The target is a bacterial DinB family protein, or possibly one domain of a longer one; proteins of this family are typically helical bundles. The binder is a nanobody, a single antibody domain that reaches its target mainly through three loops, CDR1 to CDR3. The structures and binding effects described here are plausible, but all are computed predictions, not measurements.

Target sequence: MAGANSKDELHTYASRAARALVLLHEEHLRRCLTVWQQAKAAGVTLPEAGGPDYASLDALLHHILRSARLYMVRICQHLDLPDPEIAPPPDPERIESEAEPYLAHLLERWRLPLAPVTDEQMEPAEELYQAGMPYWIDAMLEHAVMHPIRHEFQLRELMARQTPNG

Starting binder sequence: EVQLVESGGGLVQPGGSLRLSCAASGRTFDITYMGWFRQAPGKGRELVASIYTDFDITYYPDSVEGRFTISRDNAKRMVYLQMNSLRAEDTAVYYCAAIEIKGRRNYNDYWGQGTQVTVSS

Co-folded model of the target and the binder:
């Protein structure tokens, strides 16, 4: 029965690349929330020059979740797929207590919209490239995965610097 | 409908700088790309800079990379083109464009009326 989960996933998705990126997004967004919770408990402070999204750890998590939602909303729009029906994230003042159920909702809605999308559809058409629009589904998915990874790394570094050895 | 109004064009000496502005108004919800194009007399319209506005992803052709910078101010619904180290070949009418992507091979575009940039000694 080795590989049964991978075999079931391949039957669902037309693109192995899209499937991989969706699953990686789920893994790393879950990990990012865990690290964010650790940073919150440790009282981590954010760099002063980061703008409104860095005004607080609550604002940062709101930014991370809002971006994850927006990536899928725009991908569906660009591919003329139905809206993914992802609710806006909780306001920052409620986000700590509501983040886990919100993330479950977001990841559930992320699982299916791209199943019929082919490798060709993930790449920009020559028409869009010639019009100065090279940023397309392939890069958008990669960025969606990398976004929580970057913030996880940032938070781990801040915790390491701000919590004395031990 | 989306309406675009450019400003900031003018006459400048080679090596100089100029900043173009584009004010957007109307139904902008579905606009995801904005950009600057230029057209010199007798030539086709060519891309100068573009920005994917949700995530600020920018693109420049080789002819202007390092010299021109596109940026935006969402609160004022403005897009800017900072042009440095200007050359005679940058002389053109500059157009602001907004793009509504409707599919992999399908988009609507909206254009301003253009602003003249002339680089001359």
């Amino acid at each position: 029965m080795a590989g049964a989960n991978s075999k079931d996933e391949l039957h669902t998705y037309a693109s192995r690349a899209a499937r991989a990126l969706v699953l990686l997004h789920e893994e790393h967004l879950r990990r990012c929330l865990t690290v964010w919770q650790q940073a919150k408990a440790a009282g981590v402070t954010l760099p002063e020059a980061g703008g409104p999204d860095y005004a607080s750890l609550d604002a940062l998590l709101h930014h991370i979740l809002r971006s994850a939602r927006l990536y899928m909303v725009r991908i569906c729009q660009h591919l003329d797929l139905p809206d993914p029906e992802i609710a806006p994230p909780p306001d920052p003042e409620r986000i700590e207590s509501e983040a886990e159920p919100y993330l479950a909702h977001l990841l559930e809605r992320w699982r299916l919209p791209l199943a019929p999308v082919t490798d060709e559809q993930m790449e920009p058409a020559e028409e869009l490239y010639q019009a100065g629009m090279p940023y397309w589904i392939d890069a958008m998915l990669e960025h969606a995965v990398m976004h929580p990874i970057r913030h996880e790394f940032q938070l781990r570094e801040l915790m390491a610097r701000q919590t004395p050895n031990g | 409908e989306v309406q675009l109004v450019e400003s900031g064009g003018g006459l400048v000496q080679p090596g100089g700088s100029l900043r173009l502005s584009c004010a957007a108004s109307g139904r902008t919800f579905d606009i995801t790309y904005m950009g600057w194009f230029r057209q010199a007399p007798g030539k086709g319209r060519e891309l100068v800079a573009s920005i994917y506005t949700d995530f600020d992803i920018t693109y420049y052709p080789d002819s202007v990379e390092g010299r021109f910078t596109i940026s935006r101010d969402n609160a004022k619904r403005m897009v800017y083109l900072q042009m440095n180290s200007l050359r005679a070949e940058d002389t053109a009418v500059y157009y602001c464009a907004a793009i509504e992507i409707k599919g992999r091979r399908n988009y609507n575009d909206y254009w301003g009326q253009g602003t003249q940039v002339t680089v001359s000694s």

Both chains are numbered sequentially from their first residue, so the binder's numbers do not follow an antibody scheme. The target's site joins helix surfaces to a loop. The helices offer greasy Leu70, Leu128 and Ala131, aromatic Tyr71 and Tyr129, and charged Arg74 and Glu127, with His78 nearby. The loop runs from Gly132 to Trp136 and exposes Met133, Pro134, Tyr135 and its own backbone. Each variant below is compared with the baseline, the best design so far, which at first is the starting binder.

Variant 1: I57G/R104K

Binder Ile57, in CDR2, rests against target Tyr135. Binder Arg104, in CDR3, forms a salt bridge with target Glu120, hydrogen-bonds to the backbone of Glu120 and Glu123, and lies against Gln121, Ala125 and Trp136. For my report I need a short answer, if you would be so kind: what is the expected effect of I57G/R104K on binding?

Prediction: Expected to diminish binding, and by a wide margin; the baseline stays. Gly57 has no steady target contact. Lys104 keeps the backbone hydrogen bonds but loses the salt bridge. Glycine has no side chain to fill the space, which probably contributes, though the pair cannot be separated.

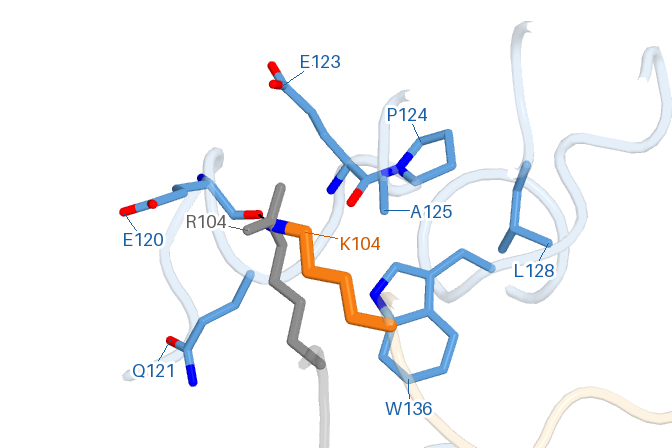
Close-up of R104K, with the old side chain gray, the new one orange and target residues Glu120, Gln121, Glu123, Ala125 and Trp136 among those in blue. Throughout, dashed lines are the polar contacts of just the one model drawn; the text goes by what most predictions agree on, which may be fewer bonds.

Variant 2: Y33I

Binder Tyr33, in CDR1, touches target Met133 and hydrogen-bonds to the backbone of target Tyr135. Could Y33I cost the binder some of its grip on the target?

Prediction: Yes, the grip loosens badly, and the baseline stays. Ile33 still meets Met133, but the hydrogen bond is gone and the whole binding pose shifts. A likely reason is that isoleucine's side chain cannot hydrogen-bond to this polar stretch of loop.

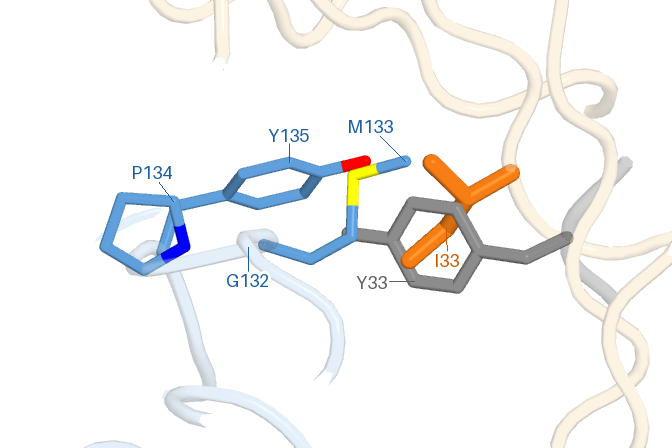
Close-up of Y33I beside target residues Gly132, Met133, Pro134 and Tyr135.

Variant 3: Y33S/R105N

The same Tyr33 is replaced again, this time together with binder Arg105 in CDR3, which forms salt bridges with target Glu120 and Glu127 and touches Ala125. Estimate whether Y33S/R105N improves, impairs, or maintains binding.

Prediction: Likely improves, so both substitutions join the baseline. Ser33 hydrogen-bonds to the backbone of target Gly132 and to Tyr135, while Asn105 makes only slight contact with Asp80 and Glu127. Serine plausibly suits the loop because it is small and still polar. The loss of two salt bridges does not explain a gain, and the pair leaves each share unknown.

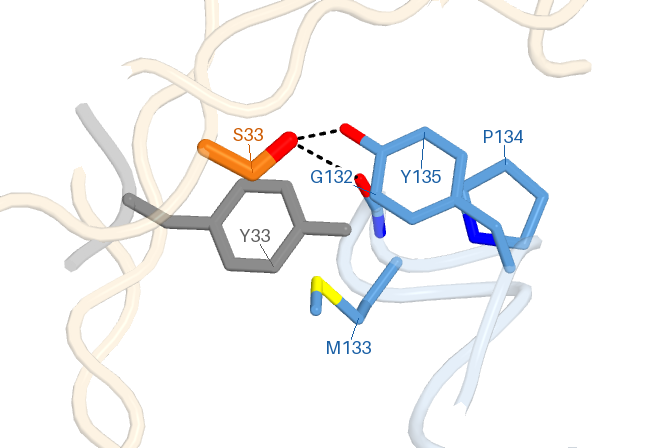
Close-up of Y33S beside target residues Gly132, Met133, Pro134 and Tyr135.

Variant 4: Y59I

In the new baseline, binder Tyr59, at the end of CDR2, hydrogen-bonds to target Tyr129 and lies against Tyr129, Pro134 and Tyr135. Would the Y59I variant bind the target less well than the baseline?

Prediction: Yes, far less well; the baseline stays. Ile59 only grazes Tyr135. Isoleucine is greasy but has neither an aromatic ring nor a hydroxyl, which probably accounts for much of the loss.

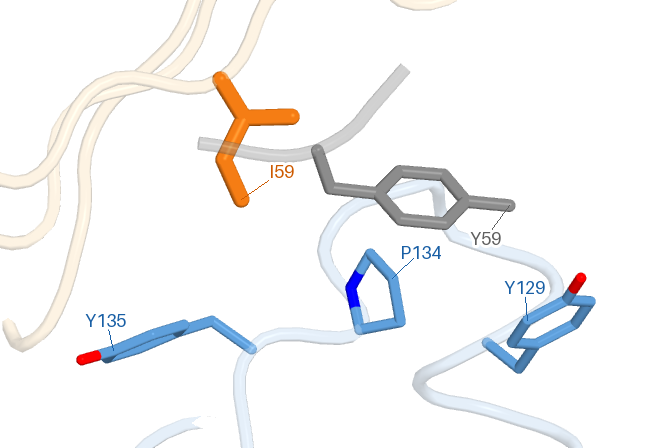
Close-up of Y59I beside target residues Tyr129, Pro134 and Tyr135.

Variant 5: S33I/Y107F

Binder Ser33 holds the hydrogen bonds to target Gly132 and Tyr135 described above. Binder Tyr107, in CDR3, sits against target Leu128 and Ala131. Any binding benefit from S33I/Y107F?

Prediction: None. It's a liability, and a large one; the baseline stays. Ile33 touches Met133 without hydrogen bonds, whereas Phe107 keeps its neighbors and adds Glu127. The lost polar contacts at 33 are the likelier problem, but this variant alone cannot show that.

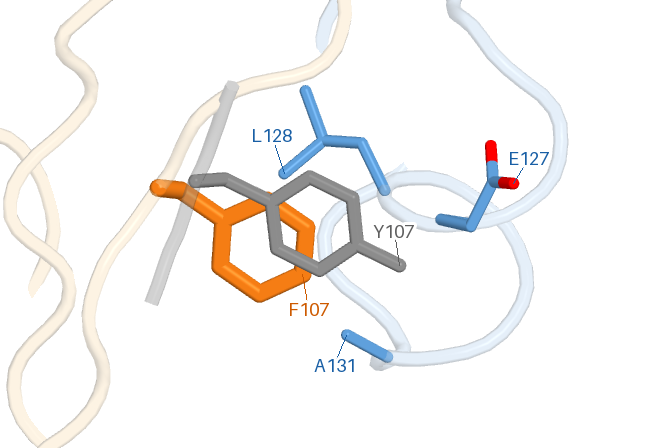
Close-up of Y107F beside target residues Glu127, Leu128 and Ala131.

Variant 6: F55V/Y107F

Binder Phe55, in CDR2, nestles against target Leu70, Tyr71 and Arg74. Tyr107 again starts on Leu128 and Ala131. For the same report: what is the expected effect of F55V/Y107F on binding?

Prediction: Expected to diminish binding strongly; the baseline stays. Val55 keeps Leu70 and Tyr71 but loses Arg74, while Phe107 again gains Glu127. Valine is smaller than phenylalanine and lacks its ring, so it may fill this patch less well. How much each substitution contributes is unresolved.

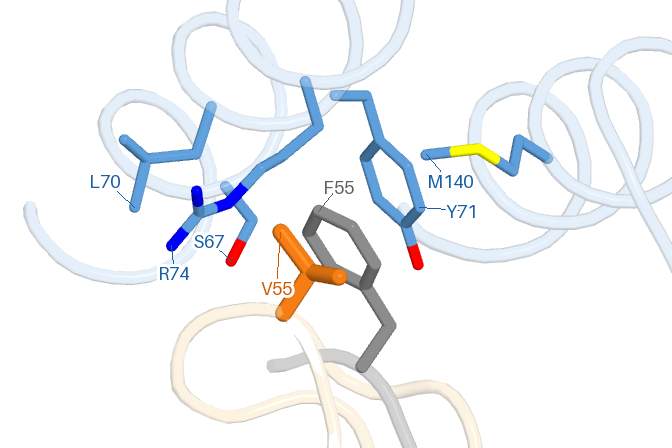
Close-up of F55V beside target residues Ser67, Leu70, Tyr71, Arg74 and Met140.

Variant 7: G103L

Binder Gly103, in CDR3, lightly brushes target Gln77, His78 and Asp80. Could G103L cost the binder some of its grip on the target?

Prediction: Yes, the grip loosens, plainly though not drastically, and the baseline stays. Leu103 finds no steady contact, and binder Tyr59 loses its packing against target Tyr129. The added bulk may be hard to accommodate, but the contacts do not settle the cause.

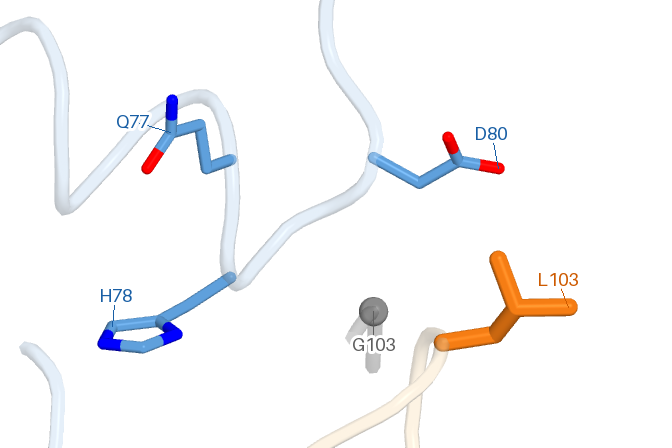
Close-up of G103L beside target residues Gln77, His78 and Asp80.

Variant 8: I51A/Y59N

Binder Ile51, in CDR2, hydrogen-bonds to target Tyr135 through its own backbone. Tyr59 has the contacts with Tyr129, Pro134 and Tyr135 seen earlier. Estimate whether I51A/Y59N improves, impairs, or maintains binding.

Prediction: Likely impairs, severely; the baseline stays. Ala51 has no steady target contact, and Asn59 retains only Pro134. Asparagine is polar but has no aromatic ring, so polarity alone may not replace Tyr59. The contribution of I51A remains open.

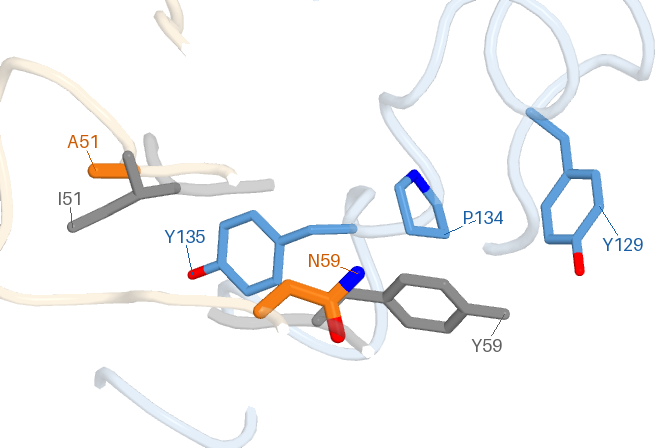
Close-up of Y59N and I51A beside target residues Tyr129, Pro134 and Tyr135.

Variant 9: S33M/G103A

Ser33 again begins with its hydrogen bonds to target Gly132 and Tyr135, and Gly103 with its light touch on Gln77, His78 and Asp80. Would the S33M/G103A variant bind the target less well than the baseline?

Prediction: Yes, much less well; the baseline stays. Met33 lies against target Met133 but makes no hydrogen bond, and Ala103 has no steady contact. Trading a polar side chain for a greasy one at 33 is a plausible cause, though G103A may contribute.

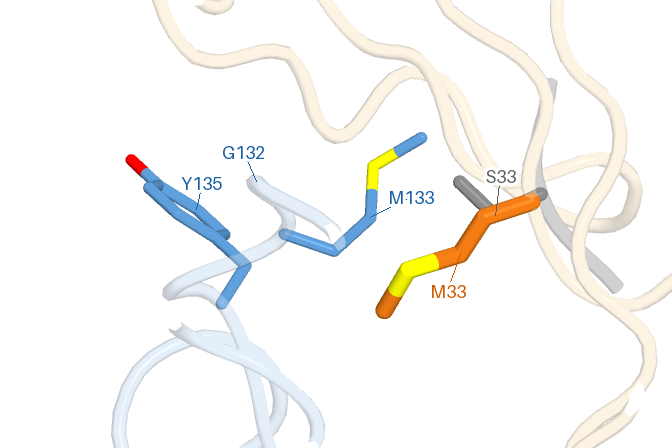
Close-up of S33M beside target residues Gly132, Met133 and Tyr135.

Variant 10: S33I

Here Ser33, with the same two hydrogen bonds, is replaced on its own. Any binding benefit from S33I?

Prediction: None. It's a serious liability, and the baseline stays. Ile33 meets target Met133, but both hydrogen bonds disappear, as does the one from binder Ile51's backbone to Tyr135. With no second substitution to share the blame, the result supports a need for polarity at 33.

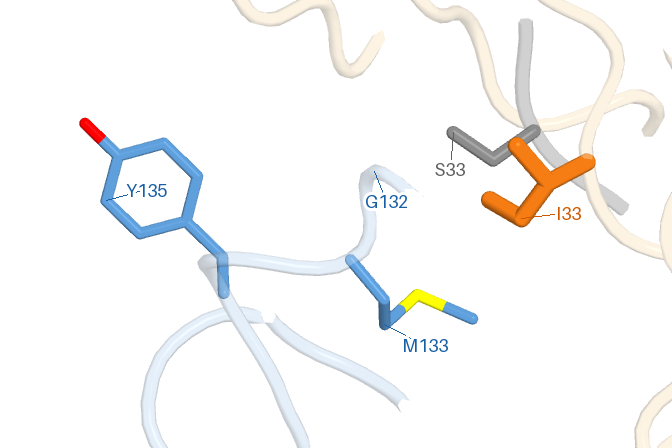
Close-up of S33I beside target residues Gly132, Met133 and Tyr135.

Variant 11: D54E

Binder Asp54, in CDR2, forms a salt bridge with target Arg74 and touches Leu70. A short answer once more, please: what is the expected effect of D54E on binding?

Prediction: Expected to enhance binding, so D54E joins the baseline. Glu54 keeps the salt bridge and also lies along Arg74, while giving up Leu70. Glutamate has the same charge on a longer side chain, which probably lets it cover the arginine better.

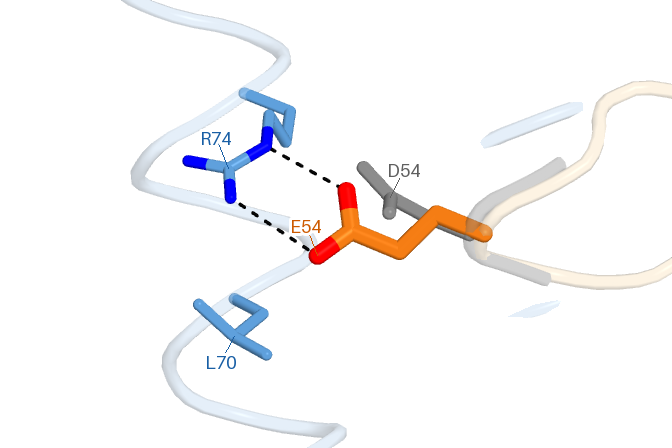
Close-up of D54E beside target residues Leu70 and Arg74.

Variant 12: S50L/F55W

Binder Ser50, in CDR2, hydrogen-bonds to the backbone of target Gly132 and to Tyr135, and also touches Pro134. Phe55 now reaches Leu70, Tyr71, Arg74 and Met140. Could S50L/F55W cost the binder some of its grip on the target?

Prediction: Yes, the grip loosens greatly; the baseline stays. Neither Leu50 nor Trp55 can be placed reliably in the model, so their contacts are unknown. Leucine cannot replace serine's hydrogen bonds, and tryptophan is bulkier than phenylalanine; either could be at fault.

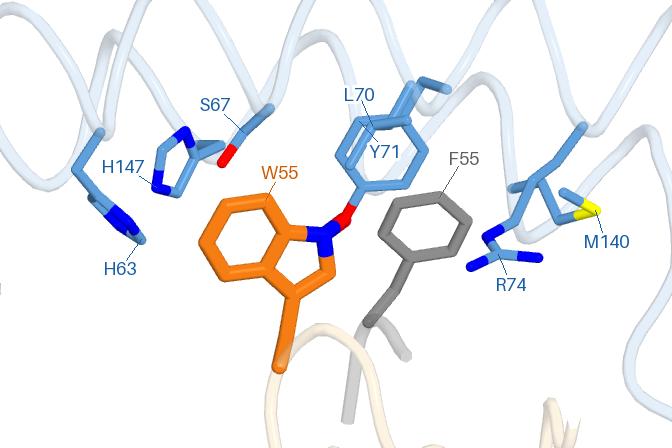
Close-up of F55W beside target residues His63, Ser67, Leu70, Tyr71, Arg74, Met140 and His147.

Variant 13: Y59K/Y107T

Tyr59 hydrogen-bonds to target Tyr129 and touches Pro134 and Tyr135; Tyr107 sits on Leu128 and Ala131. Estimate whether Y59K/Y107T improves, impairs, or maintains binding.

Prediction: Likely impairs, by a large margin; the baseline stays. Lys59 and Thr107 keep only faint contacts, and the pose shifts. Both substitutions remove an aromatic ring, a probable weakness, but their effects cannot be divided.

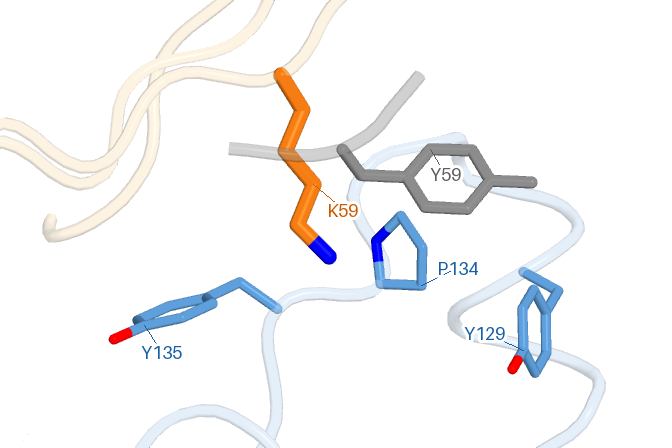
Close-up of Y59K beside target residues Tyr129, Pro134 and Tyr135.

Variant 14: Y52I/E54I

Binder Tyr52, in CDR2, hydrogen-bonds to target His78, touches His78, Met133, Tyr135 and Met140, and uses its backbone to hydrogen-bond to Tyr135. Glu54 holds Arg74. Would the Y52I/E54I variant bind the target less well than the baseline?

Prediction: Yes, far less well; the baseline stays. Ile52 keeps only Tyr135, Ile54 makes slight contact with Tyr71 and Arg74, and the pose shifts. Isoleucine cannot form a salt bridge with Arg74 or Tyr52's side-chain hydrogen bond, so both changes plausibly hurt.

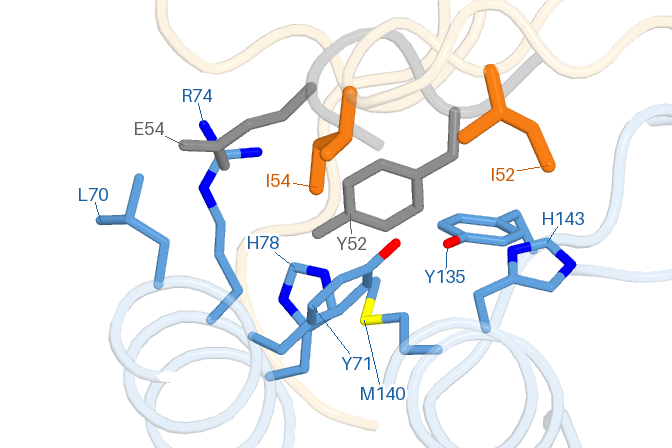
Close-up of Y52I and E54I beside target residues including Arg74, His78, Tyr135 and Met140.

Variant 15: I101R/Y107R

Binder Ile101, in CDR3, touches target His78, Met133 and Trp136, and its backbone hydrogen-bonds to Gln77. Tyr107 rests on Leu128 and Ala131. Any binding benefit from I101R/Y107R?

Prediction: None. It's a marked liability, and the baseline stays. Arg101 keeps Met133 and Trp136, while Arg107 keeps only Ala131. Placing two positive charges against largely greasy surfaces is a likely cause, with the shares unresolved.

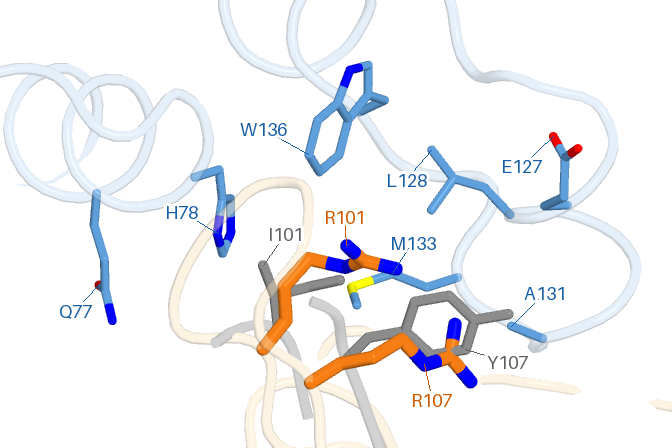
Close-up of I101R and Y107R beside target residues including Gln77, His78, Leu128, Ala131, Met133 and Trp136.

The best design overall

The best design is the starting binder with Y33S, R105N and D54E, and it is predicted to bind better than the start.

Final binder sequence: EVQLVESGGGLVQPGGSLRLSCAASGRTFDITSMGWFRQAPGKGRELVASIYTEFDITYYPDSVEGRFTISRDNAKRMVYLQMNSLRAEDTAVYYCAAIEIKGRNNYNDYWGQGTQVTVSS

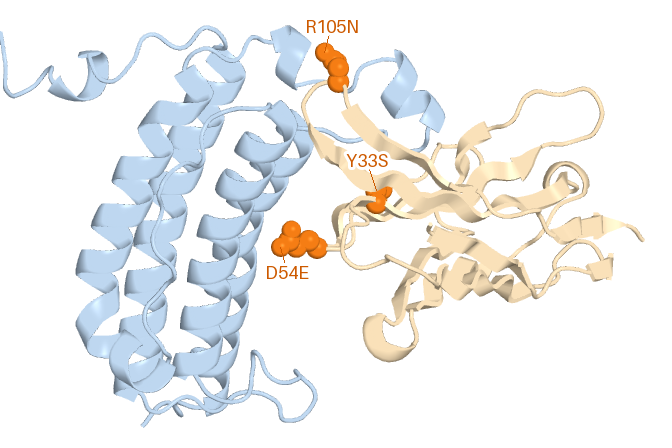
The whole final complex, with the target pale blue, the binder pale orange and the side chains that differ from the start shown as orange spheres.

What this target wants from a binder

The predictions favor a small polar side chain at binder position 33, facing the target's Gly132 to Tyr135 loop. Serine appears in an improved design, though alongside R105N; isoleucine fails alone on two baselines, and methionine fails in a pair. At 54, they favor an acid for target Arg74, with glutamate ahead of aspartate.

Position 59 favors tyrosine: isoleucine fails alone, and asparagine and lysine fail in pairs. Tyr52 and Phe55 also look worth keeping, the first for its contacts with His78 and Tyr135, the second for the patch around Leu70 and Tyr71. The evidence there comes only from paired changes, as it does for Ser50, Ile51, Ile57, Ile101, Arg104 and Tyr107.

What to avoid is greasy side chains at 33, loss of the acid at 54, and leucine at 103. Arginines at 101 and 107 together also look unwise. For Y107F the question stays open, since it was tried only beside other substitutions.